# Designing a minibinder against a Pseudomonas NlpC/P60 protein

The target is an NlpC/P60 domain-containing protein from an unclassified Pseudomonas, and the sequence used may be only one domain of it.

Target sequence: MTDLANYMRAPYVDGARGPLAFDCWGLCVAIRTGVFGLPLLPSLGSVGRNRLRDNTMAYRELKQGMKECSPEPGAIAAVFRGQLMAHVGVVVEIEGRLKVIDTNPGGVRVRTVRDFESDYPRVVYYK

Starting design, a helical minibinder of 65 residues: SEEEKMDKKIDIIFKLWDKVEAKLDELEAAGMSEKEWEKMSDMFDDLAVWMLENLTIEELEEALQ

A model of the two together, with the target as the first chain:
């Protein structure tokens, strides 16, 4: 797995898109491109003060170019409340284990896919 | 299609949220606390999830008026 250290240290700032701070969507965009070399998703910038609305805007952009998949490195882990995307992370592989890296107020976390799914009611993967 | 219908519902929810946020920002400038702003925003999130699941496009459009 490529170096995640810079991402893991970045504080959470609502609306942030890097390189020093991220919100959940911003982290996913940065990691997909910077770590996996995948096409750049729209950053959407600092739009509003409501995470559910902003994350659902990101979901609609993500859905235009991506398909539902099993968890695999580079995939977006989308967390839903009903049909609205409440949170997002990226699947990575660390020491042979699939994990999800994401950020919330309080900072970046890396959890196994199993632990990530246990913390959220509904997770769908896209690549 | 069902996907197109859901996308239209989400479009209307976004327009409602834009209206709600604009009003909340106005009230905050007039003295509403940041904590109350956040509380009202959280209440709208719950409502938005419910409305998307329970209202038709026509009912949502009427609410937007």
């Amino acid at each position: 797995m490529t170096d995640l250290a810079n991402y893991m240290r970045a504080p959470y700032v609502d609306g942030a898109r890097g390189p020093l701070a991220f919100d959940c969507w911003g982290l996913c965009v940065a990691i997909r491109t910077g770590v996996f070399g995948l096409p750049l998703l729209p950053s959407l910038g600092s739009v509003g003060r409501n995470r559910l609305r902003d994350n659902t805007m990101a979901y609609r952009e993500l859905k235009q170019g991506m398909k539902e998949c099993s968890p695999e490195p580079g995939a977006i882990a989308a967390v839903f409340r009903g049909q609205l995307m409440a949170h997002v992370g990226v699947v990575v592989e660390i020491e042979g284990r699939l994990k999800v890296i994401d950020t919330n107020p309080g900072g970046v976390r890396v959890r196994t896919v199993r632990d990530f799914e246990s913390d959220y009611p509904r997770v769908v993967y896209y690549k | 299609s069902e996907e197109e219908k859901m996308d239209k519902k989400i479009d209307i929810i976004f327009k409602l949220w834009d209206k709600v946020e604009a009003k909340l920002d106005e009230l905050e400038a007039a003295g509403m606390s940041e904590k109350e702003w956040e509380k009202m925003s959280d209440m709208f999130d719950d409502l938005a999830v419910w409305m998307l699941e329970n209202l038709t496009i026509e009912e949502l459009e009427e609410a937007l008026q």

The site comprised target residues L52, R53, T56, M57, Y59, R60 and K63 in helices, R81 and L84 in strands, and R49, N50, G82 and Q83 in loops. The starting design met it with its first two helices. All structures and binding outcomes here are predictions, with no affinity measurements behind them.

## The edges of the site, from R49 to L84

The first candidate combined D to A at position 18, D to E at position 25 and A to I at position 48. Binder D18 and D25 had formed salt bridges with target R53 and R49, respectively, while A48 grazed target L84. By the model, it was about as likely to bind as the start, and it was dropped. Both bridges disappeared, I48 still only grazed L84, and binder W17 left target N50. These bridges may have contributed little, though the substitutions could have offset one another.

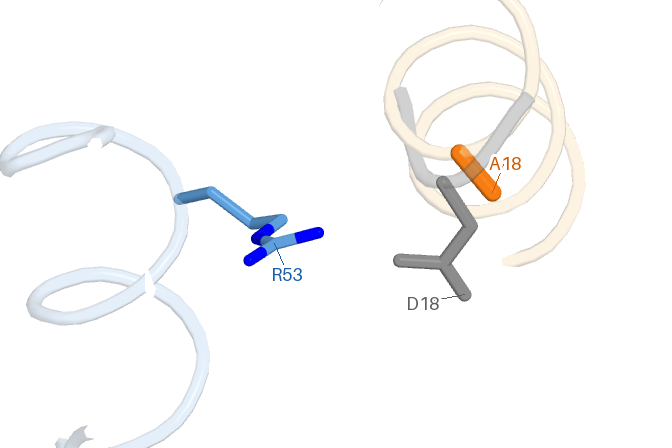
D to A at position 18 near target R53, with the old side chain gray, the new one orange and target residues blue. Each close-up shows one of several predicted models, with close polar atoms joined by dashes; the text follows the consensus of the predictions, so the two can differ.

Next came W to R at position 37, in the second helix, where the tryptophan had rested against target R49. The model judged this candidate more likely to bind, making it the best design so far. R37 still lay against R49 despite their like charges, while binder E21 lost its hydrogen bond to the R49 backbone and D25 lost its salt bridge. Arginines can stack, but these contacts did not explain the gain.

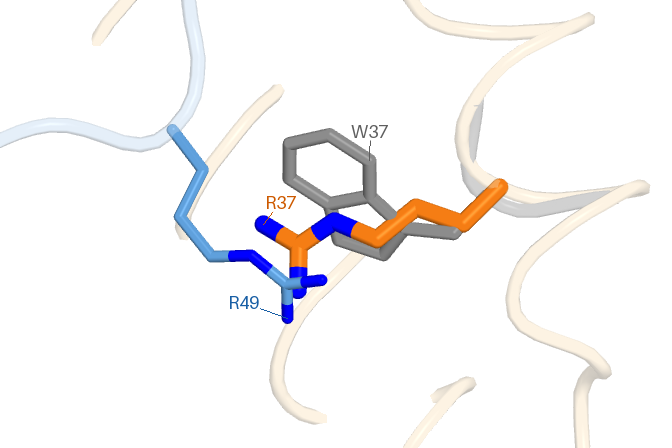
W to R at position 37, beside target R49.

The following candidate carried I to A at position 10, E to Q at position 21 and E to R at position 28. Binder I10 had leaned on target R60, E21 had brushed R49 and N50, and E28 had paired with R49. Binding became far less likely by the model, and the candidate was discarded. No reliable bound arrangement emerged. Lost nonpolar contact and a more positive surface facing R49 were both plausible causes.

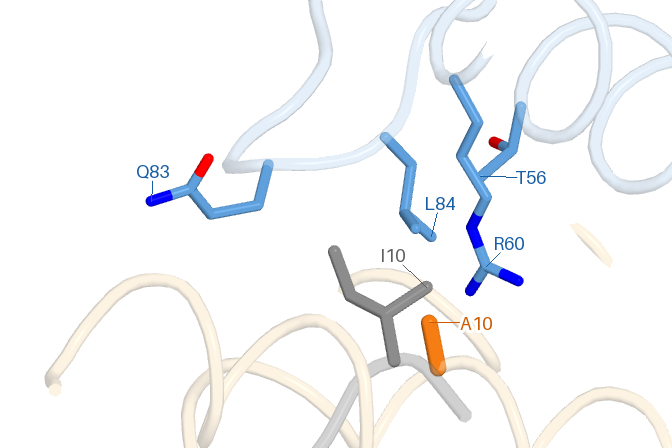
I to A at position 10, with target T56, R60, Q83 and L84.

At binder position 52, L to M replaced a side chain that sat against target L84. The predicted likelihood of binding hardly moved, so leucine stayed. Methionine reached Q83 as well as L84, while binder W17 lost touch with N50. This edge seemed to accept different nonpolar shapes.

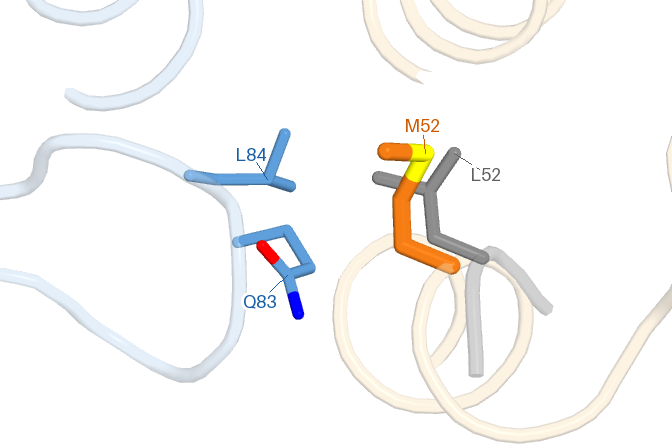
L to M at binder position 52, with target Q83 and L84.

## The helical face and its flanking charges

One candidate joined F to L at position 14, W to F at position 17 and L to I at position 52. Binder F14 had covered target R53, T56, M57 and R60; W17 had touched target N50, L52, R53 and L84; and binder L52 had met L84. This combination was more likely to bind, by the model, and became the best design so far.

L14 kept the same partners, F17 kept all but L84, and I52 touched Q83 and L84. Hydrogen bonds from binder D7 to the R60 backbone and from binder S41 to N50 were lost. Smaller nonpolar side chains may have let the first helix seat better, but no single substitution could be credited.

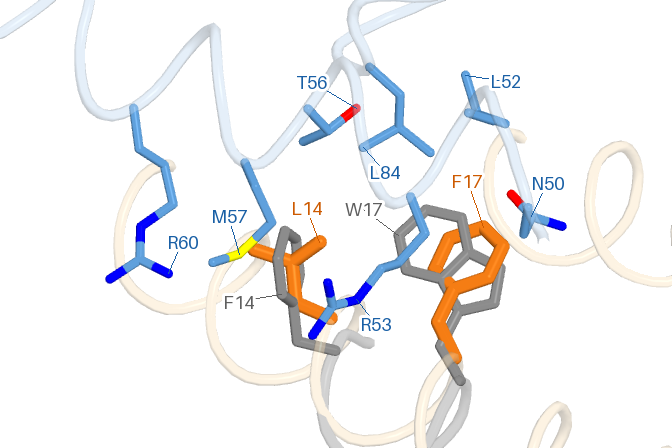
F to L at position 14 and W to F at position 17, with target N50, L52, R53, T56, M57, R60 and L84.

F to R at position 17 then replaced the ring lying against target N50, L52 and R53. The model rated the candidate less likely to bind, and F17 was retained. R17 touched N50 and L52 and hydrogen-bonded to the R49 backbone, but left R53. Binder I10 and L14 shifted from R60 toward target L84 and L52, L14 also left M57, and binder D42 paired with target R51. A positive charge near R53 probably displaced the helix, at a cost the new polar contacts did not repay.

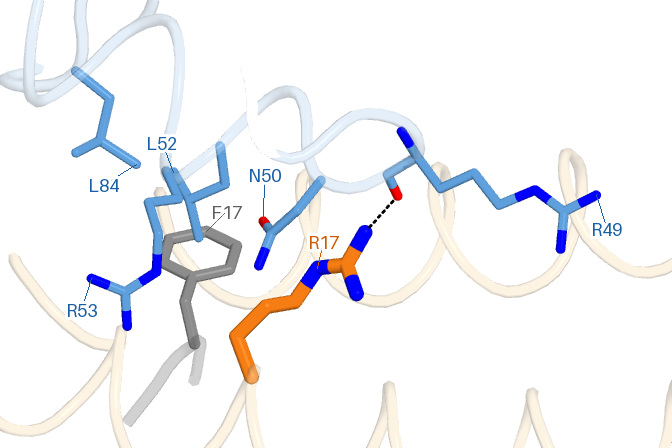
F to R at position 17, with target R49, N50, L52, R53 and L84.

D to S at position 11 changed a residue that had formed a salt bridge with target R60. Binding was more likely by the model, and serine was carried forward. S11 made only glancing contact with R60, and binder L14 lost contact with it, but binder D7 switched its salt bridge from target K63 to R60. Acids a helical turn apart may have competed for this arginine, with D7 the better partner.

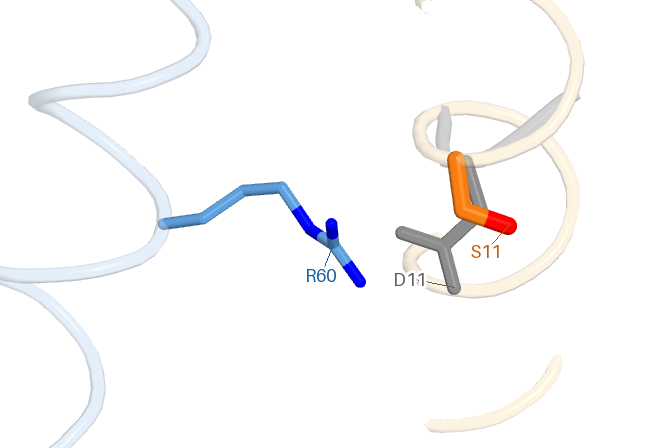
D to S at position 11, beside target R60.

At position 28, E to K reversed the charge of another salt-bridge partner, this one paired with target R49. The candidate came out about as likely to bind in the model, and E28 remained. K28 made no lasting target contact, while binder E21 and S41 gained hydrogen bonds to N50. Either the bridge was dispensable or those bonds compensated.

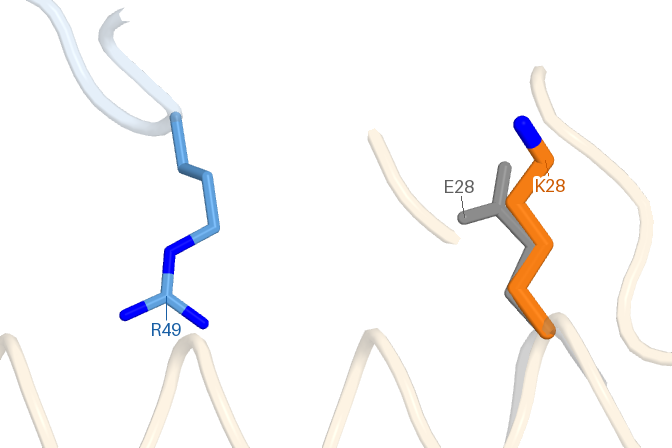
E to K at position 28, near target R49.

F to K at position 17 again replaced the ring contacting target N50, L52 and R53. By the model, this candidate was far less likely to bind, and it was rejected. Of those partners, lysine kept only L52. Binder D7 and I10 left R60, with I10 moving to L84, while L14 traded M57 for target L52 and a backbone hydrogen bond with R53. The shift resembled that with arginine, and lysine's lack of a flat surface may have deepened the loss.

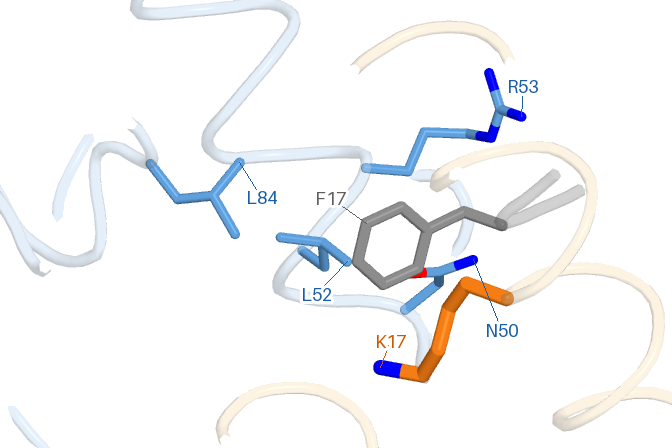
F to K at position 17, with target N50, L52, R53 and L84.

Another candidate brought together F to W at position 17, S to E at position 41 and A to L at position 63. Binder F17 had lain against target N50, L52 and R53, S41 had skimmed N50, and A63, in the third helix, had stayed clear of the target. The model made binding less likely, so none was kept. W17 added L84 and E41 formed a salt bridge with R49, while binder L63 remained away from the interface and L14 lost T56. The larger ring may have lifted L14, although its effect was not isolated.

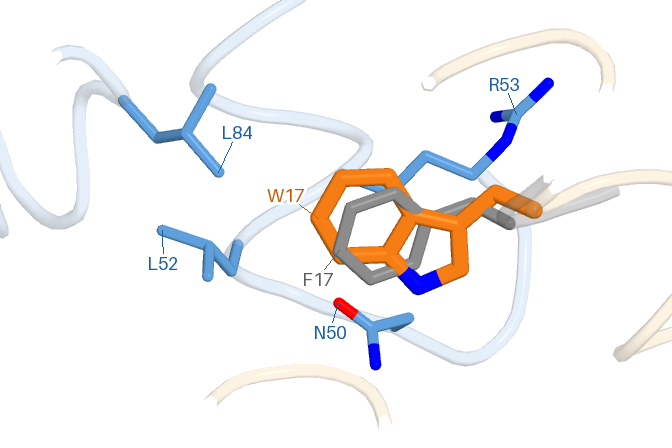
F to W at position 17, with target N50, L52, R53 and L84.

S to Y at position 11 put a ring where serine had just reached target R60. The modelled chance of binding was essentially unchanged, and serine stayed. Y11 settled against R60 without evident benefit. Together with the aspartate result, this suggested that being uncharged mattered more here than size.

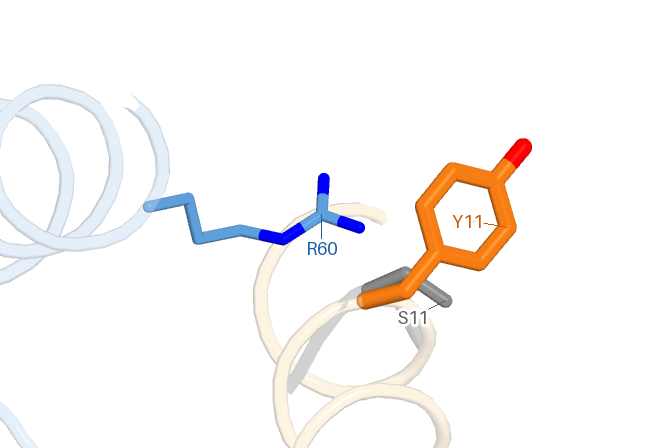
S to Y at position 11, beside target R60.

L to Y at position 14 altered the side chain nestled among target R53, T56 and M57. The candidate was set aside as far less likely to bind, by the model, which could not place it with any certainty. Since phenylalanine had fitted in earlier designs, the ring alone was an unlikely cause. Tyrosine's hydroxyl may have been too long or too polar for this spot.

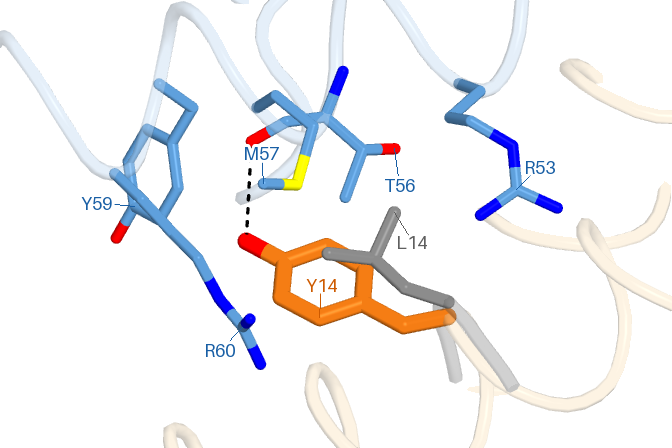
L to Y at position 14, with target R53, T56, M57, Y59 and R60.

With F to Q at position 17, a neutral amide replaced the ring against target N50, L52 and R53. The model found binding far less likely, and phenylalanine was kept. No dependable complex was predicted. Glutamine carries no charge, so the need here was probably for a broad nonpolar surface, beyond simply avoiding repulsion.

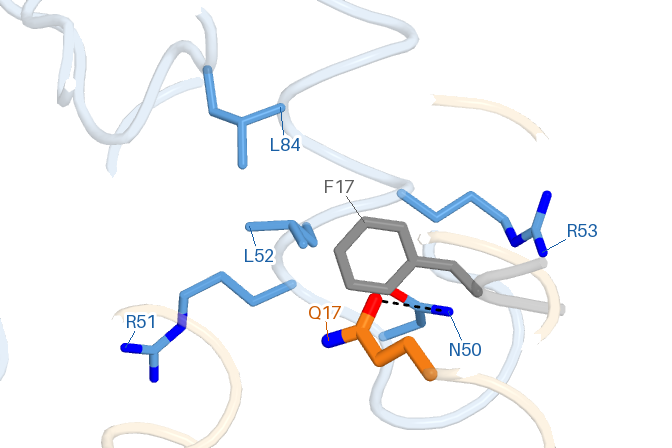
F to Q at position 17, with target N50, R51, L52, R53 and L84.

The next candidate combined I to Y at position 10, S to E at position 11 and L to F at position 14. Binder I10 had rested on target R60, S11 had brushed it, and L14 had touched R53, T56 and M57. It proved less likely to bind in the model and was not adopted.

Y10 spread across T56, Y59, R60 and L84 and hydrogen-bonded to the Q83 backbone. E11 paired with R60, F14 regained R60, and binder E21 met N50. These added contacts did not account for the decline, though crowding or the restored acid at position 11 might have.

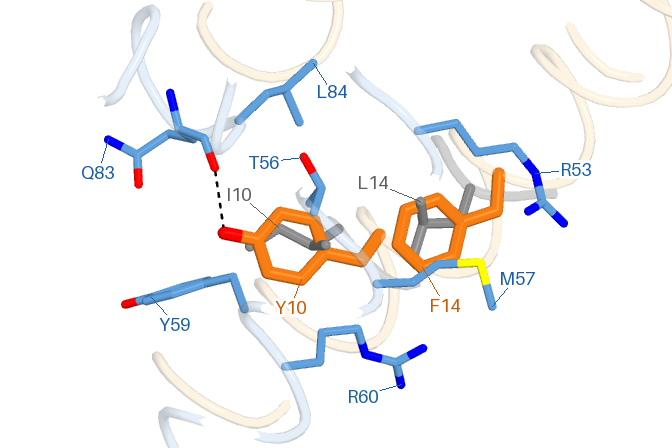
I to Y at position 10 and L to F at position 14, with target R53, T56, M57, Y59, R60, Q83 and L84.

## The R49–N50 and G82–Q83 loops

F to W at position 17 was also tried with R to W at position 37 and E to D at position 53. Binder F17 had contacted target N50, L52 and R53, R37 had lain against R49, and E53 had grazed G82 and Q83. By the model, the candidate was less likely to bind, and the best design so far stood.

W17 again reached L84, W37 rested on R49, D53 grazed Q83, and binder S41 hydrogen-bonded to N50. Binder L14 lost both R53 and T56, echoing the earlier possibility that tryptophan pushed it away. Undoing the favorable substitution at position 37 could also have contributed.

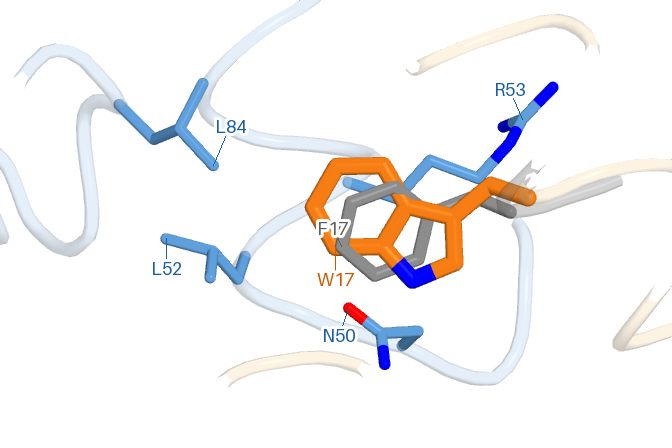
F to W at position 17, with target N50, L52, R53 and L84.

On its own, E to D at position 53 shortened the binder acid that skirted target G82 and Q83. Binding was about equally likely by the model, so E53 was kept. D53 retained only faint contact with Q83. This suggested that the preceding decline had come from the tryptophans, singly or together.

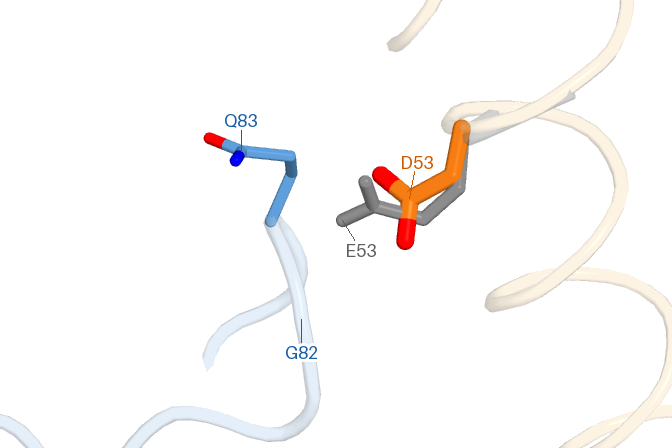
E to D at position 53, with target G82 and Q83.

## The overall best design

The best design carried D to S at position 11, F to L at position 14, W to F at position 17, W to R at position 37 and L to I at position 52. By the model, it was far more likely to bind than the start, and its interface was predicted with confidence.

Final sequence: SEEEKMDKKISIILKLFDKVEAKLDELEAAGMSEKEREKMSDMFDDLAVWMIENLTIEELEEALQ

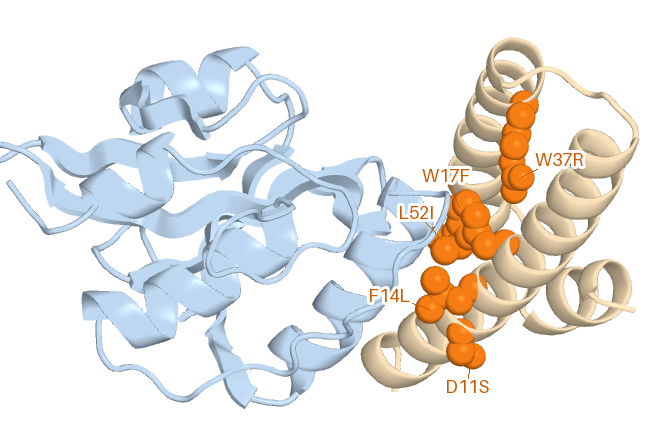
The whole final complex, with the target pale blue, the binder pale orange and side chains that differ from the start as orange spheres.

## What this target wants from a binder

The predictions favored a nonpolar core on the first helix, with leucine at position 14 against target R53, T56 and M57, and phenylalanine at position 17 against target N50, L52 and R53. They argued against tyrosine at 14 and arginine, lysine or glutamine at 17. Tryptophan at 17, and alanine or tyrosine at 10 in place of the isoleucine against R60, fared poorly too, but only alongside other substitutions.

Around that core, the model preferred an uncharged residue at position 11, with binder D7 pairing with target R60, and arginine over tryptophan at 37. Nonpolar side chains suited position 52, beside target Q83 and L84. Binder E3, D45 and D46 kept polar contacts with target K63, N50 and R81, respectively, but were never varied. The salt bridges from positions 18, 25 and 28 appeared expendable. Overall, the predictions favored preserving the fit at positions 14 and 17 over adding bulk or matching every target arginine with an acid.